# Reshaping a Nanobody Surface for the EF-Tu C-Terminal Domain

The target is the C-terminal domain of translation elongation factor EF-Tu/EF1A from *Variovorax beijingensis*. EF-Tu carries aminoacyl-tRNA to the ribosome. The binder is a nanobody, a single antibody domain that touches its target mainly through three loops, CDR1, CDR2 and CDR3. Structures and binding outcomes alike were estimated by computer from predicted interfaces, and none has been measured.

Target sequence: MPIAIIDFFDSNNGGRITPPYSGFRPKINVGGIHTSCFVESKEGEEVFNFGLKHKVSLRLIFPEIHTKTFVVGEDVELFEGSKLVGKGVIVDV

Starting binder sequence: QVQLVESGGGLVQAGGSLRLSCAASGFTVSDYNSYWYRQAPGKEREWVAAILVKLNHTEYADSVKGRFTISRDNAKNTVYLQMNSLKPEDTAVYYCYVKIDRPYWGQGTQVTVSA

Computed backbone of the complex, before any changes:
């Protein structure tokens, strides 16, 4: 299961008004592939507070696209609708 | 052409320290994330540490957190892994890794920690 380090954007940076809860389900863009995933804290956080870097697992709804797209060092973008709510990078797969 | 050359491995007693170096050429280390991995005999390769340029952040596997420090020297175009309080379970070949257009691996350096 891919592990990423993610920075979540507040409304001043075009993102969310409130921090996302662990387990929320954004759309992600990894290597040009767009899909949905559950984003879960690897550190037991209930919410992804702004201003911190978060270690998360990316649990894909369609795991069959996992192996060639999700490589270490690939950038991750998180979306709710058209709104970019976070960015980060794959650190482990 | 991109090259990564690890050095600084060796034999050390438990509780000792070692600093690994990853000399990079063909790219600038301050432009790309760099990673340390290790592989013990009969085990899968595992992530150890990352230095994340855009996030201005370093991150570690739980097994090494508090003992290992990743850093870089931009003037020498080199990434380091400072390993303190070494344990026999840290025995492995250590690899540096960068993803640019594609993944690049170094050839690795052996670290052996004796009891």
């Amino acid at each position: 299961m891919p592990i990423a380090i993610i920075d979540f954007f507040d409304s001043n940076n075009g993102g969310r008004i409130t921090p996302p809860y662990s387990g929320f389900r954004p759309k992600i863009n990894v290597g040009g592939i767009h899909t949905s995933c559950f984003v879960e804290s690897k550190e037991g956080e209930e919410v992804f507070n702004f201003g911190l870097k978060h270690k998360v697992s990316l649990r894909l709804i369609f795991p069959e696209i996992h192996t060639k797209t999700f490589v270490v060092g690939e950038d991750v973008e998180l979306f709710e609708g058209s709104k970019l709510v976070g960015k980060g990078v794959i650190v482990d797969v | 052409q991109v090259q990564l050359v690890e050095s600084g491995g060796g034999l050390v007693q438990a509780g000792g320290s070692l600093r690994l170096s990853c000399a990079a050429s063909g790219f600038t280390v301050s432009d790309y994330n760099s990673y340390w991995y290790r592989q013990a005999p009969g085990k899968e390769r595992e992530w150890v540490a990352a230095i994340l340029v855009k996030l201005n952040h370093t991150e570690y596997a739980d097994s090494v957190k508090g003992r290992f420090t990743i850093s870089r020297d931009n003037a020498k175009n080199t990434v380091y892994l400072q390993m303190n309080s070494l344990k026999p379970e840290d025995t492995a070949v250590y690899y540096c890794y960068v993803k640019i257009d594609r993944p690049y691996w170094g050839q690795g350096t052996q670290v052996t920690v004796s009891a």

Numbering runs sequentially along each chain.

## The site and the starting interface

The site on the target is mostly strand, with a greasy strip (I5, V71, V72, V89, V91) bordered by charged residues: basic K53, K55 and K87, and acidic E43, E74 and D75.

In the starting model, binder residues L52 and L55 in CDR2 covered I5, while Y97 in CDR3 packed against V72 and hydrogen-bonded to its backbone. K99, also in CDR3, formed a salt bridge with E74. From the binder's framework, D62 paired with K55 and K65 with E43.

Each step below was built on the best design so far and compared with it.

## CDR1 and CDR2 over the strands

The first step combined Y35F in CDR1 with K54S, H57S and E59N in CDR2. Following these substitutions, the binder was predicted to bind the target more strongly, and it became the best design so far. F35 kept its packing on V72, G73 and V91 but gave up the hydrogen bond to the backbone of I90. S54 gained hydrogen bonds around D75 and K87, and S57 still touched K53. N59 lost E59's salt bridge with K55, but also its like charge near E43. Easing that repulsion may have helped, though the four changes cannot be separated.

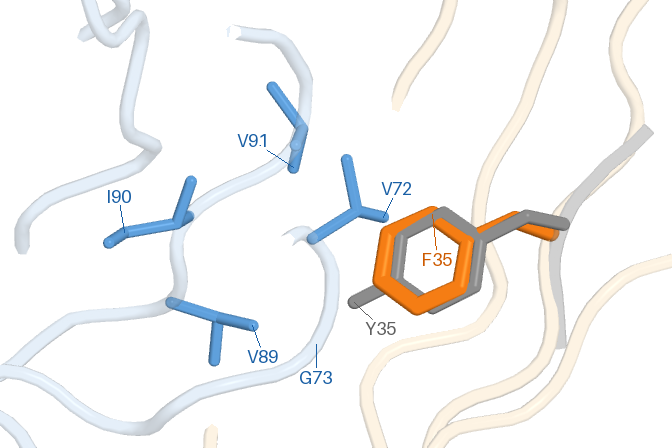
Y35F in the binder near target residues V72, G73, V89, I90 and V91, with the old side chain gray, the new one orange and the target blue. Only one of the repeated predictions is pictured each time, with dashes for its possible hydrogen bonds; the text counts only contacts that most of the models share.

## The CDR2 and CDR3 contacts

Next came L52Y in CDR2 with Y97K in CDR3. The double variant showed much poorer predicted binding and was set aside. L52 had packed on I5, V89 and V91, and Y97 had held V72 by both packing and a hydrogen bond. The model could not place the new side chains reliably. One plausible reason is that lysine's charged chain is a poor substitute for an aromatic ring against a valine.

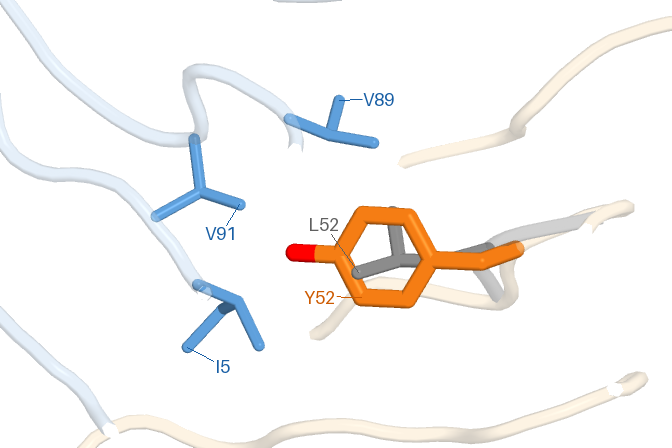
L52Y, laid onto the earlier design's pose, near target residues I5, V89 and V91.

The following step paired I100K with P103Y, both in CDR3. In their presence, binding to the target appeared enhanced in the model, and the pair was carried forward. Neither original residue had a steady contact with the target. K100 made none either, but Y103 packed on V71. That new aromatic contact may account for the gain, although I100K was never tested apart from it.

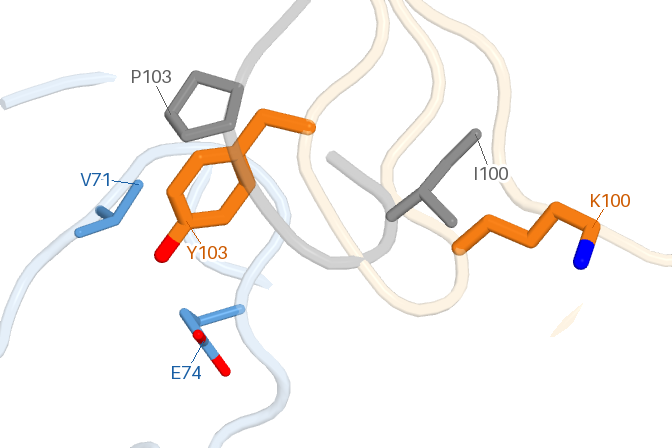
P103Y and I100K near target residues V71 and E74.

K99S and Y103V were then tried together in CDR3. The pair was expected to lower affinity for the target severely, so the best design stood. Before the change, K99 packed on G73 and Y103 on V71; afterwards, neither position could be modelled with confidence. Both new side chains are smaller, which probably left less surface to cover the target, but the pair does not show which loss mattered more.

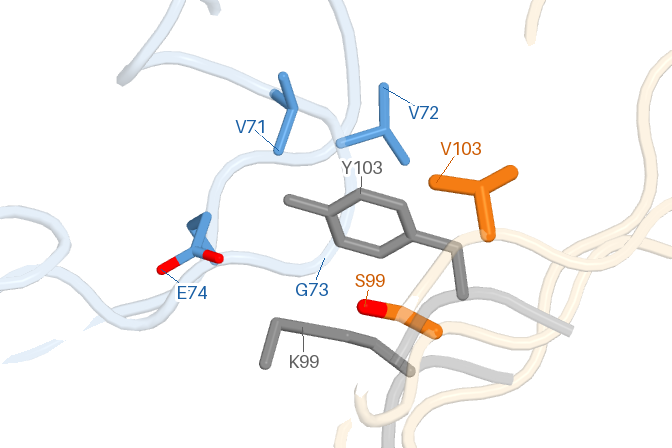
K99S and Y103V near target residues V71, V72, G73 and E74.

K99A tested that lysine position alone. Computed for K99A: far weaker binding to the target, and the substitution was dropped. A99 still packed on G73, and the shifts elsewhere were mixed: F35 moved from V89 to V72, S54 regained a hydrogen bond to D75, and Y60 lost its bond to K55. These contacts do not explain so large a drop. Losing a positive charge near acidic E74 is one possible cause.

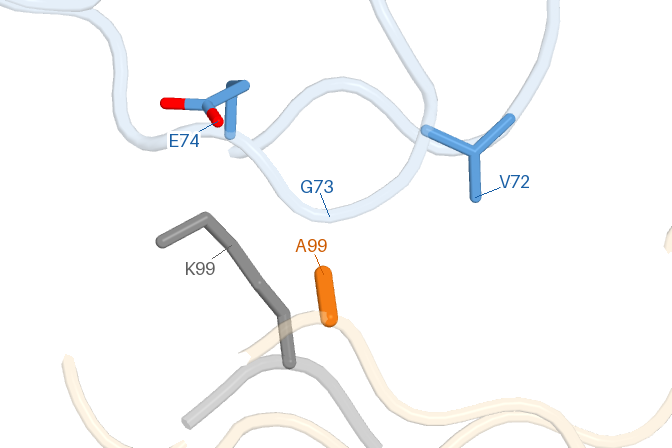
K99A near target residues V72, G73 and E74.

## The greasy strip and the CDR3 tip

L52N and L55V in CDR2 were joined by Y97D and Y103N in CDR3. Following these four substitutions, the binder was predicted to bind the target much more weakly, and they were not kept. Two leucines had covered I5, with L55 also reaching K53, K87 and G88, while the two tyrosines held V72 and V71. No dependable placement emerged for the replacements. Polar or charged groups probably suit the valines and I5 poorly, but the blame cannot be divided.

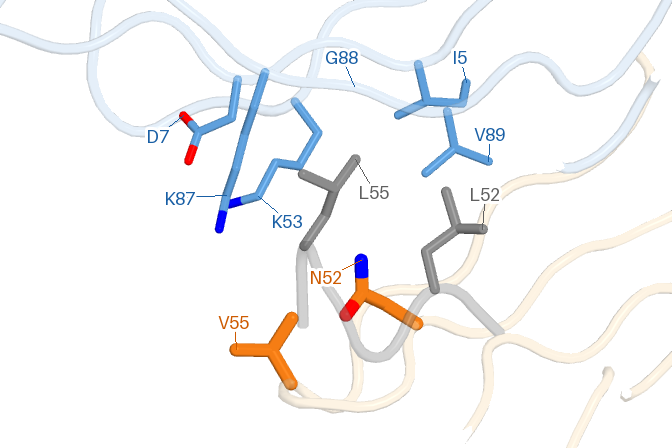
L55V and L52N, laid onto the earlier design's pose, near target residues I5, D7, K53, K87, G88 and V89.

R102G, in CDR3, was tested by itself. The variant showed better predicted binding and became the best design so far. Neither R102 nor G102 had a steady contact with the target, so the contacts do not explain the gain. Glycine removes a bulky positive charge and makes the chain more flexible, and either effect might have helped.

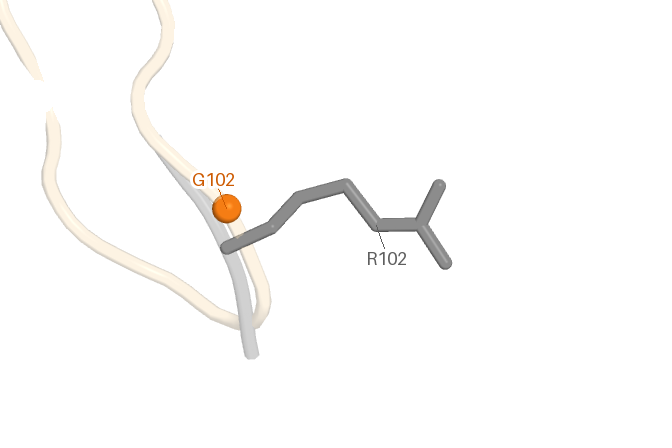
R102G in CDR3, with no target residue close enough to be drawn.

L52F, L55Q, Y97F and Y103V were introduced together. In their presence, binding to the target appeared greatly diminished in the model, and the previous design was retained. By this point L55 also touched V89, and Y103 had added a hydrogen bond to E74. The new side chains had no trustworthy pose. Y97F and Y103V both remove a hydroxyl group, so lost hydrogen bonding may have contributed, alongside the changes in CDR2.

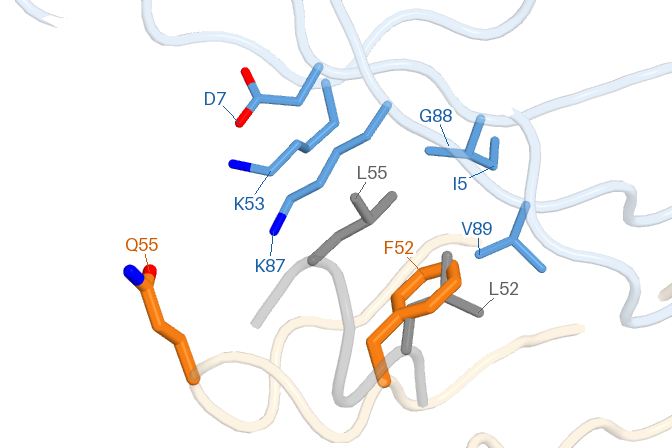
L55Q and L52F, laid onto the earlier design's pose, near target residues I5, D7, K53, K87, G88 and V89.

## CDR1 with its neighbours

F35Y, which restores the starting residue in CDR1, came with N59Y in CDR2 and Y97F and K99N in CDR3. The set was expected to lower affinity for the target sharply, and none of it was adopted. F35 had packed on G73 and V89, N59 on I5, Y97 on V72 and K99 on G73. All four replacements were left without a reliable position. K99N also removes a positive charge from the acidic edge, one likely contributor among several.

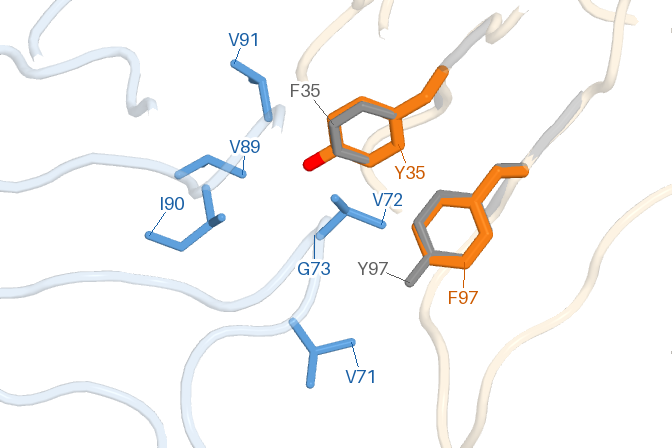
F35Y and Y97F, laid onto the earlier design's pose, near target residues V71, V72, G73, V89, I90 and V91.

L52W, S54D and S57D in CDR2 were combined with Y103F in CDR3. Computed for this set: far weaker binding to the target, so the best design did not change. L52 had packed on I5 and V89, S54 had bonded to K87 through its own backbone, and S57 had touched K53. An acid at 57 might have been expected to suit K53, yet the model gave no clear placement. Y103F also removes the hydroxyl that could bond to E74, a probable cost.

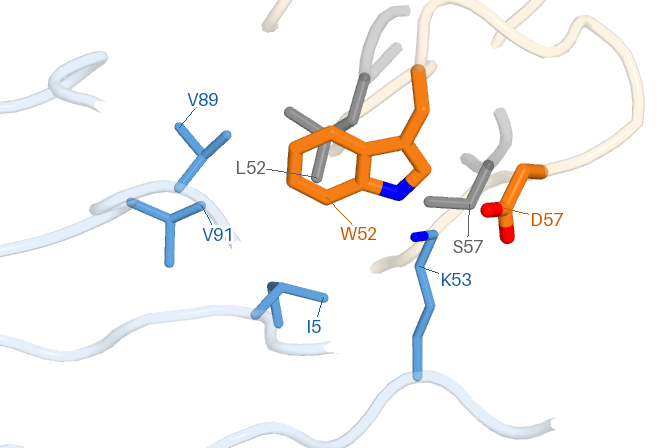
L52W and S57D near target residues I5, K53, V89 and V91.

## Single positions in CDR3 and CDR2

Y97I changed one CDR3 residue. Following it, the binder was predicted to bind the target far more weakly, and Y97 was kept. Y97's packing on V72 and its hydrogen bond to that residue's backbone both vanished, and I97 found no steady contact. W105 also lost V72, and S54 lost K87, while F35 gained V72. Isoleucine is greasy but has neither a ring nor a hydroxyl, which probably explains much of the loss.

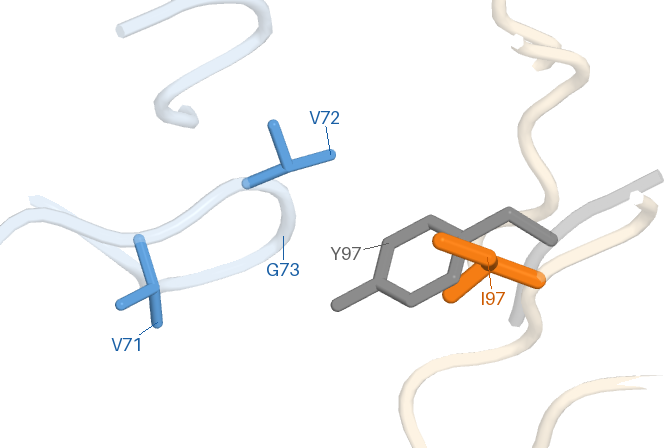
Y97I near target residues V71, V72 and G73.

L55S likewise stood alone, in CDR2. The variant showed much poorer predicted binding and was rejected. L55 had spanned I5, K53, K87, G88 and V89, more target residues than any other side chain in the binder, whereas S55 could not be placed securely. Serine is small and polar, so it probably cannot cover that greasy patch.

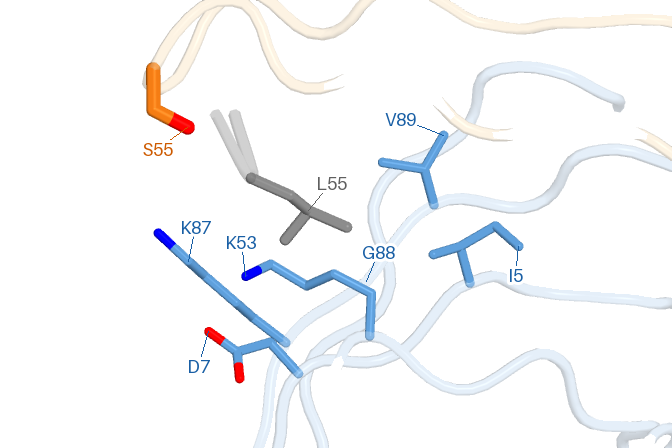
L55S, laid onto the earlier design's pose, near target residues I5, D7, K53, K87, G88 and V89.

## CDR2 packing and the CDR3 edge

L52F in CDR2 was paired with Y103E in CDR3. In their presence, binding to the target appeared strongly diminished in the model, and the pair was discarded. F52 kept I5 and V89 and added V91, while N33 gained hydrogen bonds at G73 and D75. E103 still packed on V71 but lost the bond to E74. Two acids facing each other would tend to repel, a possible reason for the drop despite the added contacts.

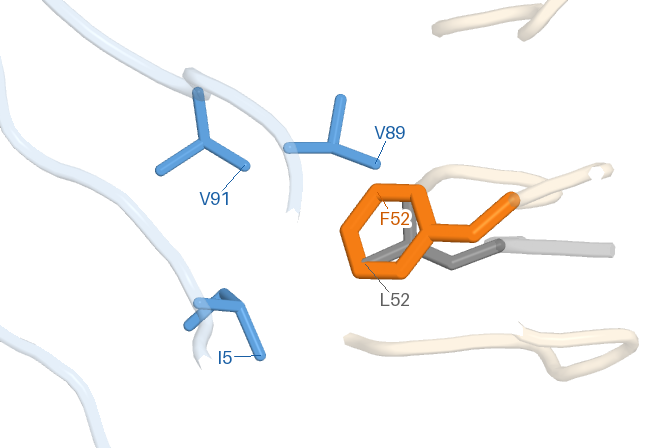
L52F near target residues I5, V89 and V91.

S54P, L55F and S57A in CDR2 were tried with Y97G in CDR3. The combination was expected to lower affinity for the target markedly, and the best design remained in place. S54's backbone bond to K87, L55's broad packing, S57's touch on K53 and Y97's hold on V72 were all put at risk, and the new residues had no dependable pose. Glycine has no side chain with which to replace Y97's contacts, which probably contributed.

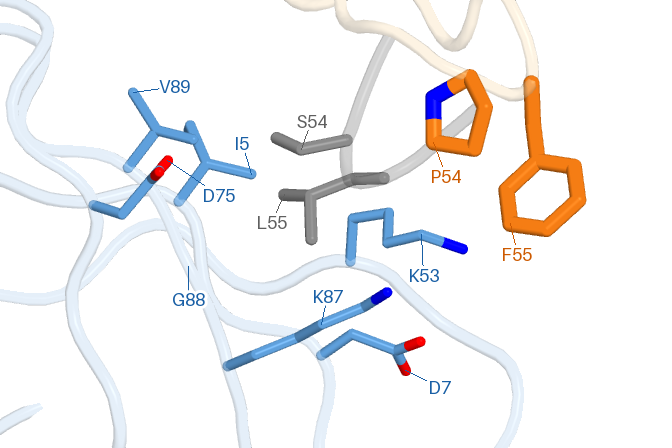
L55F and S54P, laid onto the earlier design's pose, near target residues I5, D7, K53, D75, K87, G88 and V89.

S57P was tested alone in CDR2. Computed for S57P: far weaker binding to the target, and S57 was retained. Serine had made only a modest contact with K53, and P57 could not be positioned with confidence. Since so little contact was at stake, proline's rigidity may have disturbed the loop itself.

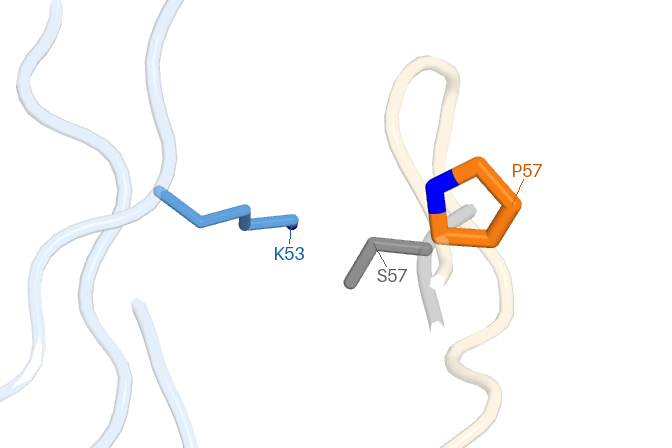
S57P near target residue K53.

L52G in CDR2 was combined with Y103V in CDR3. Following both, the binder was predicted to bind the target much more weakly, and neither was carried forward. L52 had packed on I5 and V89, and Y103 had packed on V71 and bonded to E74. Neither new residue was placed reliably. Both substitutions cut away side-chain bulk, so lost packing is a likely cause.

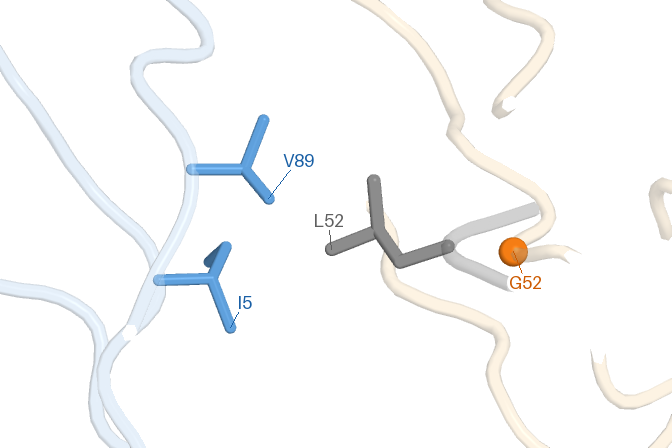
L52G, laid onto the earlier design's pose, near target residues I5 and V89.

## CDR1 and the tip of CDR2

F35Y in CDR1 and S54K in CDR2 together restored two starting residues. The variant showed much poorer predicted binding and was turned down. F35 had packed on G73 and V89, and S54's backbone had bonded to K87; the restored side chains had no clear placement. A lysine at 54 may be unwelcome beside K87, but the two reversions were not separated.

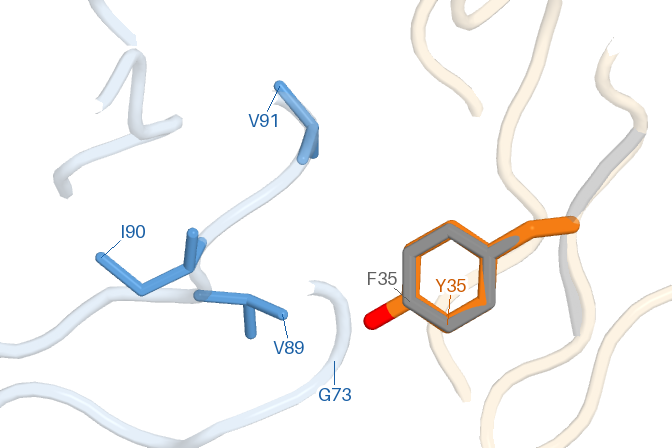
F35Y, laid onto the earlier design's pose, near target residues G73, V89, I90 and V91.

N33K was a single change in CDR1. In its presence, binding to the target appeared greatly diminished in the model, and N33 stayed. N33 had only grazed D75 and V89, and K33 had no confident position. Lysine's charge might have suited D75, so its greater length may be what the tight space could not accept.

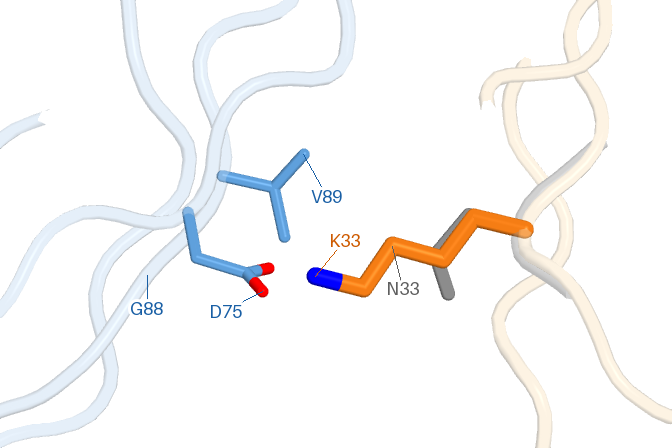
N33K, laid onto the earlier design's pose, near target residues D75, G88 and V89.

## The final interface and its lessons

The best design overall was the one that gained R102G, carrying Y35F, K54S, H57S, E59N, I100K and P103Y as well. Its predicted binding was far better than the starting design's.

Final binder sequence: QVQLVESGGGLVQAGGSLRLSCAASGFTVSDYNSFWYRQAPGKEREWVAAILVSLNSTNYADSVKGRFTISRDNAKNTVYLQMNSLKPEDTAVYYCYVKKDGYYWGQGTQVTVSA

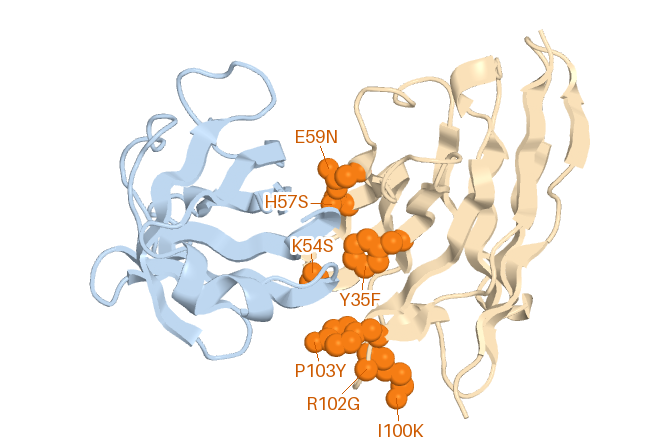
The whole final complex, with the target pale blue, the binder pale orange and the side chains that differ from the start shown as orange spheres.

The predictions favor a binder that covers the target's greasy strip closely. Position 55 wants leucine: serine alone was costly, and valine, glutamine and phenylalanine failed in company. Leucine also held at 52, where polar, aromatic and glycine replacements all failed, though never alone.

In CDR3, Y97 needs both its ring and its hydroxyl for V72; isoleucine alone was costly, and phenylalanine failed within larger sets. K99 is best left as lysine near the acidic edge, since alanine alone was harmful. Tyrosine suits 103, where it can reach V71 and E74, although every test there involved other changes. Glycine is favored at 102, for reasons the contacts do not show.

Around the rim, small residues fared best. Proline at 57 and lysine at 33 are to be avoided, each having failed alone. Serine at 54, asparagine at 59 and phenylalanine at 35 belong to the favored design, but their separate effects remain unresolved. The framework salt bridges from D62 to K55 and K65 to E43 were never varied, and keeping them is the cautious choice.